The target is coactosin-like protein.

Target sequence: MATKIDKEACRAAYNLVRDDGSAVIWVTFRYDGATIVPGDQGADYQHFIQQCTDDVRLFAFVRFTTGDAMSKRSKFALITWIGEDVSGLQRAKTGTDKTLVKEVVQNFAKEFVISDRKELEEDFIRSELKKAGGANYDAQSE

Starting binder sequence: STEERILALHKVAVRLEARLSREPDEVFATGSPVAAAAVVRLTSQIATVNARKIYLFARLDREYEEAEEAAGGGGRHHHHHN

The predicted pose of the binder on its target:
């Protein structure tokens, strides 16, 4: 079955996370049959990690805010979580399906494909986003 | 088999994506023309592999549907069509 995406609903979830005024800092995109739809959302990064179980594959768009009160910056990550119990065929299909998610989730500093929960830890992701330099994908320079 | 071909192409895609992940950091750090050319080339190669995977998934779906028709007729064959 060819994978589809509910672009309107997924775009709304993406825009919610991009809105710095929103308390929502993460959304997931999940499979509802052959269609990728918005999943859960939240303000607590640890709650997002709890969604990433061994039998689940999902995508997530996450906001990380850095800096102090006078110079806040936001960087965004696209995370593809593929649990270790996900089959080889589903893993291969998820790798292809993320191109559909990228039609909706267009601006992010870095993408991650993760199967090890240690790589979901907030400090690790923040370190990787810092290495990206925030340059190309969120380049707001004059 | 179609499944084996899909899994083999996925391994290729993973390798290409790993190589691609290293190249933008190099372009950012050094402005390397070689690294910039590698980004373009790897992006194109990944797109080609993904298109082939999509084709093979569609073929696998047809093979499954054909197998289901043959097996679904196991309970009762209403018609014998060619």
């Amino acid at each position: 079955m060819a994978t589809k995406i509910d672009k309107e609903a997924c775009r709304a979830a993406y825009n919610l996370v991009r809105d710095d005024g929103s308390a929502v800092i993460w959304v997931t995109f999940r499979y509802d049959g052959a269609t990728i739809v918005p999943g859960d959302q939240g303000a607590d990064y640890q709650h997002f990690i709890q969604q990433c179980t061994d039998d689940v594959r999902l995508f997530a768009f996450v906001r990380f805010t850095t800096g102090d009160a006078m110079s806040k910056r936001s960087k965004f990550a696209l995370i593809t979580w593929i649990g270790e119990d996900v089959s080889g065929l589903q893993r291969a299909k998820t790798g292809t399906d993320k191109t559909l998610v990228k039609e909706v989730v267009q601006n992010f500093a870095k993408e991650f494909v993760i199967s090890d929960r240690k790589e979901l830890e907030e400090d690790f992701i923040r370190s990787e986003l810092k290495k990206a330099g925030g340059a190309n994908y969120d380049a707001q320079s004059e | 088999s179609t499944e084996e071909r899909i899994l083999a192409l996925h391994k290729v895609a993973v390798r290409l994506e790993a190589r691609l992940s290293r190249e933008p950091d190099e372009v950012f750090a050094t402005g390397s023309p070689v690294a910039a050319a590698a980004v373009v080339r790897l992006t194109s190669q990944i797109a080609t592999v993904n298109a082939r995977k999509i084709y093979l998934f569609a073929r696998l779906d047809r093979e499954y549907e054909e197998a289901e028709e043959a097996a679904g007729g196991g309970g009762r064959h209403h018609h014998h069509h060619n």

Every structure and binding outcome described here comes from computational prediction rather than measurement.

The first candidate carries Glu3Lys in the binder's first helix, and the substitution is predicted to impair binding severely. In the starting design, which serves as the template, Glu3 rests against the target's Leu89. With lysine, the binder cannot be placed reliably. Both side chains offer methylene groups for packing, so the charge reversal may be responsible.

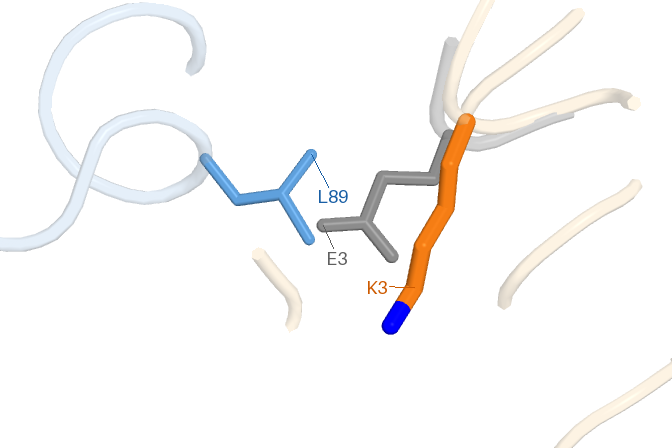
Glu3Lys overlaid on the template's pose near Leu89, with the old side chain in gray, the new one in orange and target residues in blue. In every panel, a dashed line is a polar contact in that particular model; the discussion ignores those that don't recur across predictions.

Leu60Arg, in the second helix, is expected to hurt badly. Leu60 also lies against the target's Leu89, and with arginine no dependable binding arrangement emerges. A long, charged side chain is probably a poor replacement in this leucine-to-leucine contact.

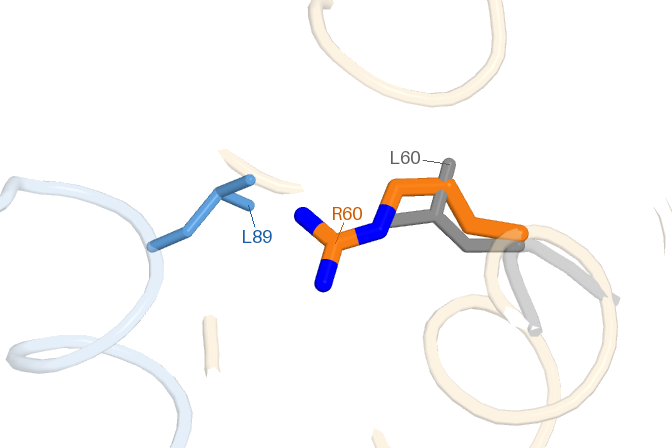
Leu60Arg overlaid on the template's pose beside target Leu89.

For His10Asn, in the first helix, the predicted effect is positive. Asparagine touches the target's Ala92 just as histidine does. Elsewhere, binder Asp25 gains a salt bridge to target Lys110, while binder Lys53 trades its hydrogen bond to target Thr96 for a packing contact and stops packing against Ala92. The smaller polar residue may let the helices settle differently. This candidate becomes the template.

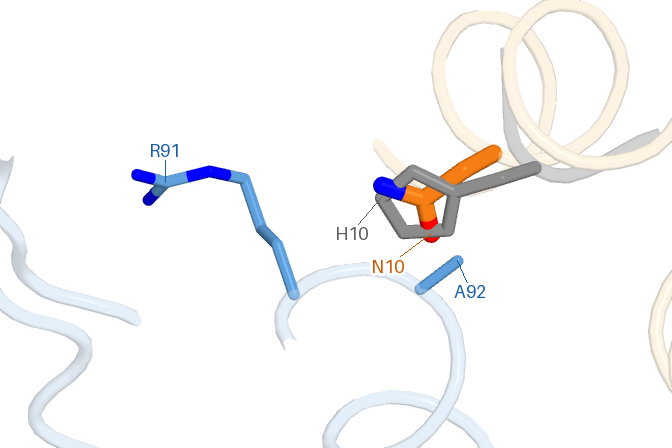
His10Asn with target Arg91 and Ala92.

Glu3Ile is computed to be strongly unfavorable. The glutamate's contact with target Leu89 gives way to an uncertain placement of the whole binder. Isoleucine might seem a natural partner for leucine, but with lysine also faring badly, the position appears to depend on glutamate's charge or shape.

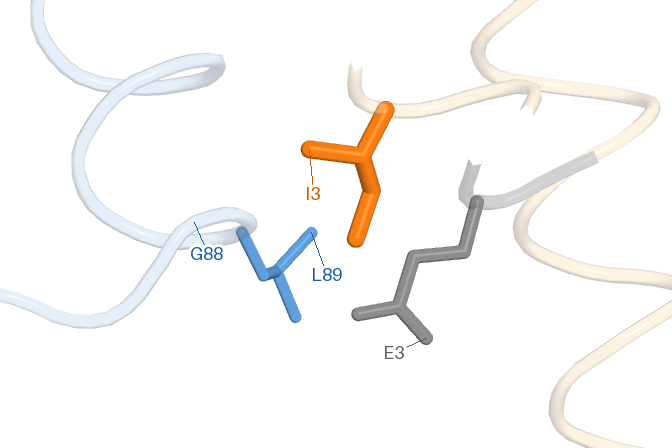
Glu3Ile with target Gly88 and Leu89.

Asn10Leu is predicted to diminish binding sharply. Asn10 sits against target Ala92, whereas the leucine variant finds no well-defined position on the target. Histidine and asparagine are both accommodated, which suggests that this site needs a polar, planar end group.

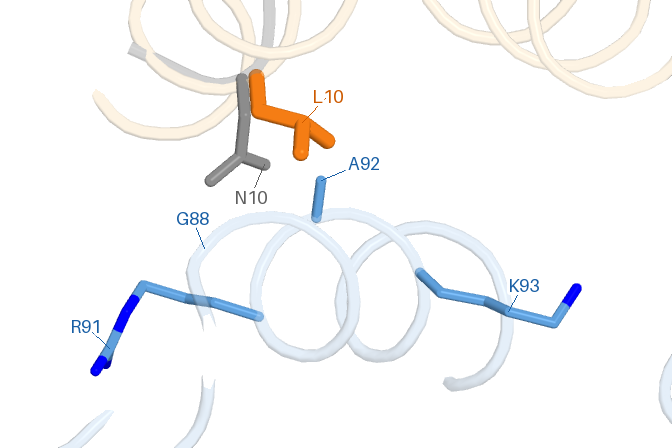
Asn10Leu overlaid on the template's pose near target Gly88, Arg91, Ala92 and Lys93.

Pro24Ile, farther along the first helix, is expected to hurt. Proline makes no consistent contact with the target. Isoleucine reaches target Tyr137, and binder Lys53 again packs against target Ala92, but binder Asp25 loses its contact with target Lys131. The new hydrophobic contact may not repay the disturbance next door.

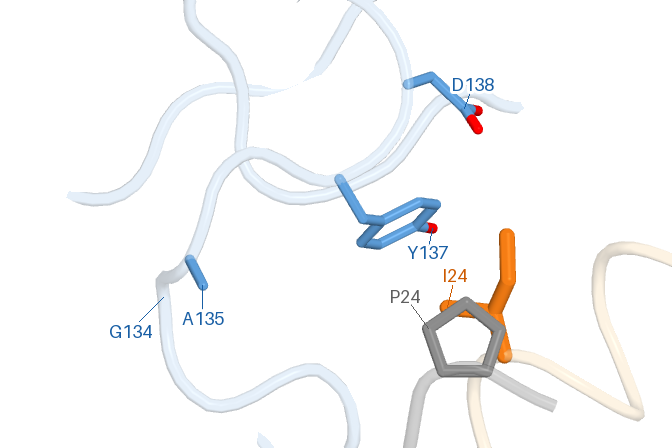
Pro24Ile with target Gly134, Ala135, Tyr137 and Asp138.

With Leu7Lys, the predicted effect is strongly negative. Leu7, in the first helix, covers the target's Gly88 and Leu89, and the lysine variant has no reliable docked structure. Glycine leaves a shallow surface that a branched nonpolar side chain can fill, and a charge is probably costly to bury there.

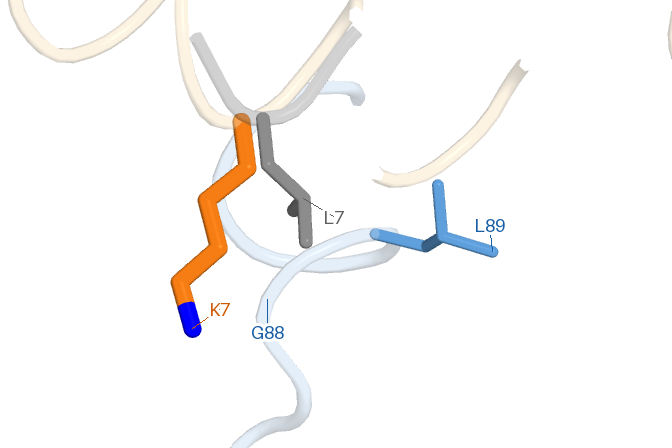
Leu7Lys overlaid on the template's pose by target Gly88 and Leu89.

The neighboring substitution Ile6Phe is predicted to impair binding greatly. Ile6 is another partner of target Leu89, and phenylalanine leaves the binder's placement in doubt. Both residues are hydrophobic, so the likely problem is fitting a rigid ring into this crowded cluster.

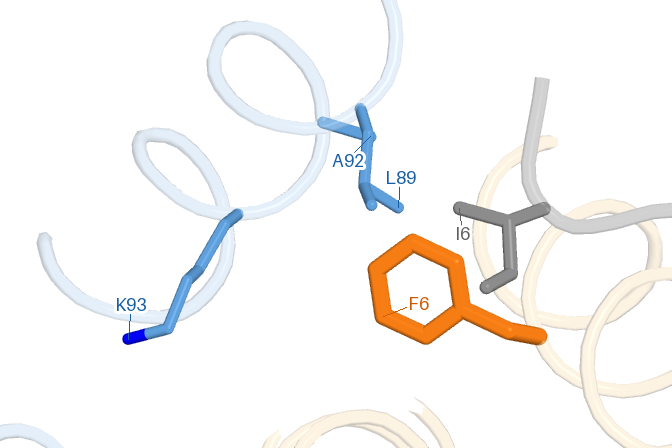
Ile6Phe with target Leu89, Ala92 and Lys93.

Leu7Met is computed to be unfavorable. Methionine keeps leucine's contact with target Gly88 but loses the one with Leu89, while binder Lys53 picks up packing against target Ala92. The unbranched side chain seems nonpolar enough to preserve docking, yet less well shaped to cover both residues.

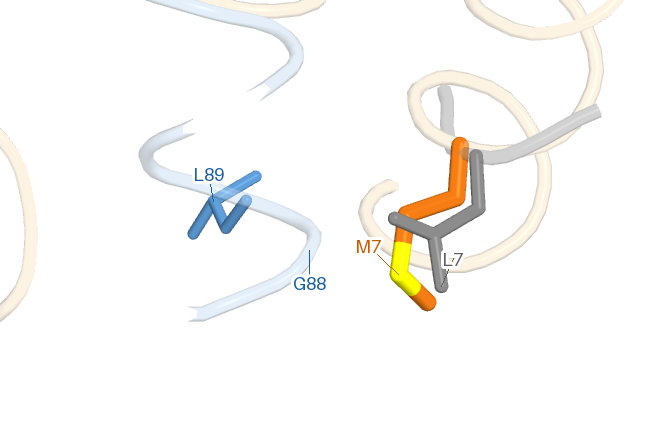
Leu7Met with target Gly88 and Leu89.

Glu17Asn, midway along the first helix, is predicted to diminish binding. Glu17 forms a salt bridge with target Lys98, which the shorter, neutral asparagine only grazes. Binder Phe28 gains a contact with target Asn136, but that apparently does not make up for the missing charge pair.

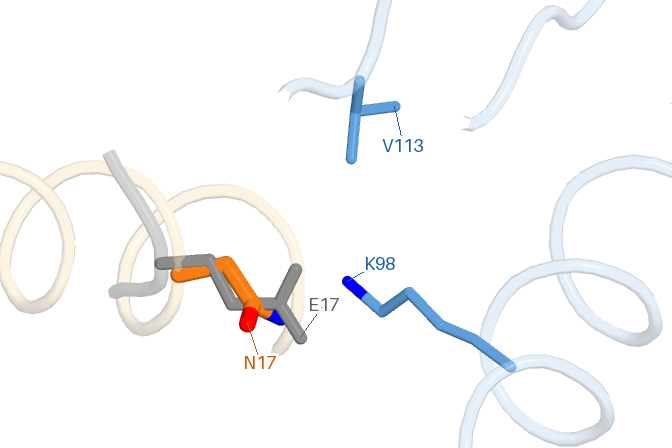
Glu17Asn with target Lys98 and Val113.

Leu7His is computed to be very unfavorable. Where leucine nestles against target Gly88 and Leu89, histidine leaves the binder without a settled position. Its flat, polar ring probably matches neither the shape nor the nonpolar character of this patch.

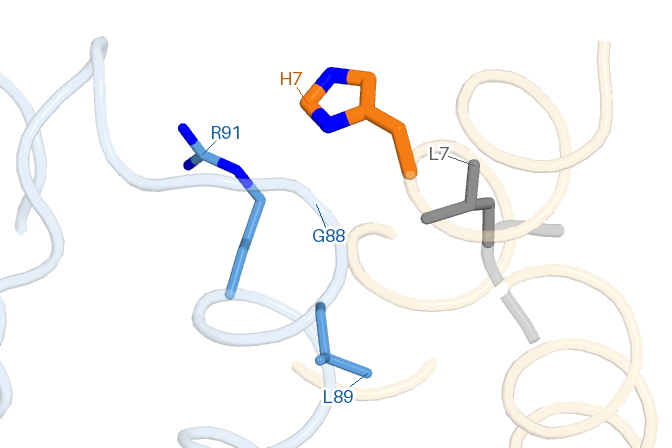
Leu7His with target Gly88, Leu89 and Arg91.

Phe28Asn, toward the end of the first helix, is expected to help. In the template, the phenylalanine ring lies against target Gly133. Asparagine instead hydrogen-bonds to the backbone of target Lys131 and Ala132, where a helix runs into a loop. Exposed backbone groups there plausibly suit a small amide better than an aromatic ring. The template now carries both His10Asn and Phe28Asn.

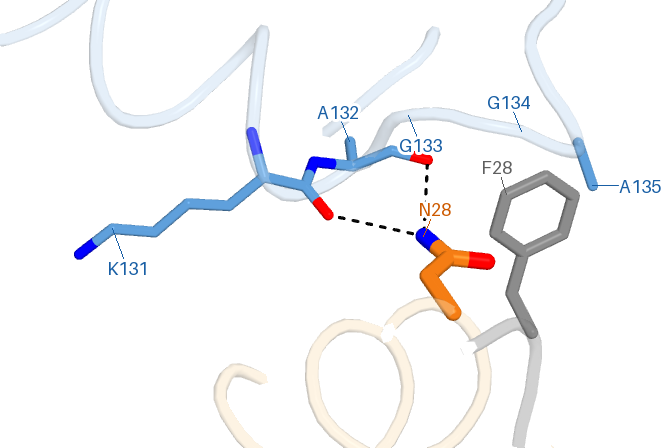
Phe28Asn with target Lys131, Ala132, Gly133, Gly134 and Ala135.

Leu7Met, tried again on this template, is predicted to impair binding. As before, methionine touches target Gly88 but gives up Leu89, and binder Lys53 gains packing against target Ala92. Binder Asn28 also loses its hydrogen bond to the target's Lys131 backbone, hinting that a changed fit at position 7 can be felt far along the helix.

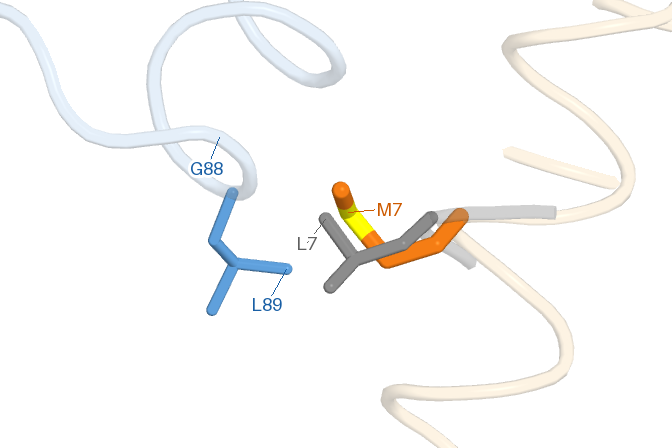
Leu7Met on the updated template, with target Gly88 and Leu89.

Leu7Ser is expected to hurt considerably. Leucine spans target Gly88 and Leu89, but with serine the complex is no longer well determined. A small hydroxyl-bearing side chain probably leaves this patch uncovered, in keeping with the poor showing of the other polar replacements.

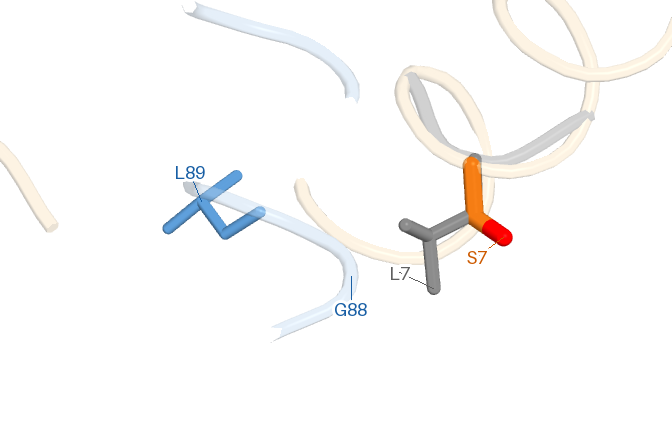
Leu7Ser with target Gly88 and Leu89.

For Asp61Ser, in the second helix, the predicted effect is large and negative. Asp61 hydrogen-bonds to the backbone of target Met1, and the serine variant yields no trustworthy arrangement. Serine can form hydrogen bonds too, but may lack the reach or negative charge needed at the start of the target chain.

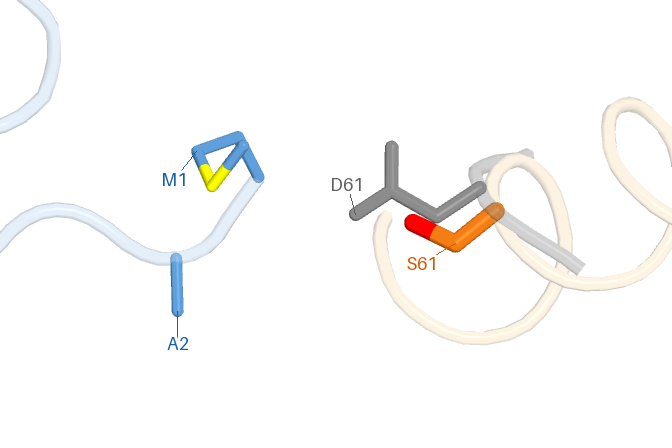
Asp61Ser overlaid on the template's pose near target Met1 and Ala2.

Phe57Leu, also in the second helix, is computed to be highly unfavorable. Phenylalanine lies across target Ala92 and Lys93, whereas leucine retains only Lys93. Binder Lys53 gains packing against Ala92, evidently without compensating. The broad ring seems necessary to cover this face of the target helix.

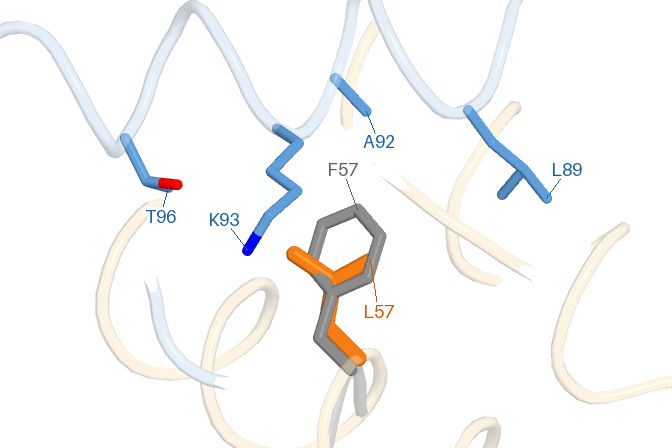
Phe57Leu with target Leu89, Ala92, Lys93 and Thr96.

Pro24Lys is predicted to boost binding. Where proline has no lasting contact, lysine lies against target Tyr137. Binder Asn28 also gains packing against target Ala132 and a hydrogen bond to the Gly133 backbone. Isoleucine reaches Tyr137 too, so neither that contact nor the removal of proline explains the gain alone. Lysine's flexibility or charge may matter, as may Asn28, which the isoleucine candidate lacks. The substitution is kept.

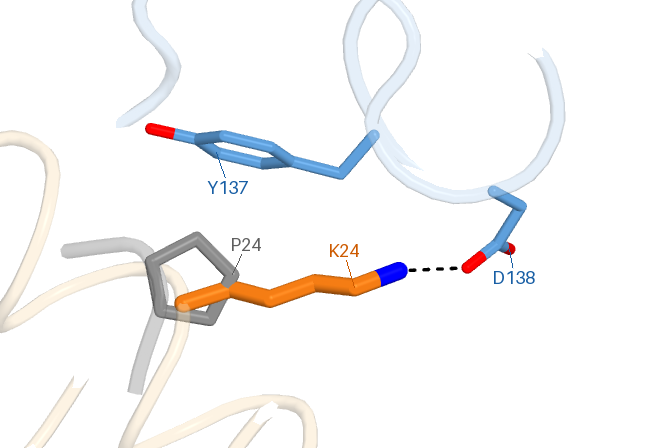
Pro24Lys with target Tyr137 and Asp138.

The best design overall combines His10Asn, Pro24Lys and Phe28Asn. It is predicted to bind far better than the starting design, and its interface is modelled with confidence.

Final binder sequence: STEERILALNKVAVRLEARLSREKDEVNATGSPVAAAAVVRLTSQIATVNARKIYLFARLDREYEEAEEAAGGGGRHHHHHN

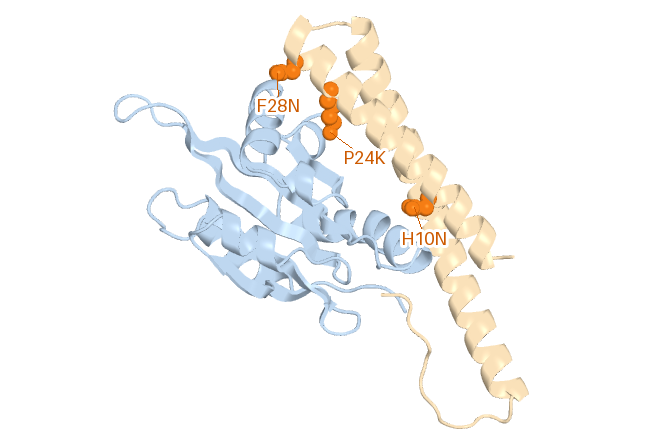
The final complex, with the target in pale blue, the binder in pale orange and the side chains that differ from the start as orange spheres.

The predictions favor a closely fitted cluster around the target helix from Gly88 to Thr96. Binder Glu3, Ile6, Leu7, Phe57 and Leu60 surround target Leu89, and every substitution tried among them is computed to be unfavorable. Keep glutamate at 3, branched aliphatic side chains at 6, 7 and 60, and an aromatic ring at 57. Against target Ala92, a small polar amide is preferred at binder position 10. Binder Asn50, Lys53 and Ile54 cover target Thr96, and the terminal Asn82 makes further contacts, but these positions are untested.

Around this core, the predictions favor acidic binder residues at 17, facing target Lys98, and at 61, facing the Met1 backbone. Binder Asp25 pairs with target Lys110, though it also sits near the like-charged Glu128. Asparagine at binder position 28 suits the target backbone from Lys131 to Gly133, and alongside it lysine at 24 suits target Tyr137. Avoid new positive charges or extra bulk around Leu89, shorter neutral replacements for Glu17 and Asp61, and the assumption that more hydrophobicity helps: at binder positions 3, 10 and 24, the aliphatic replacements tried are all predicted to diminish binding.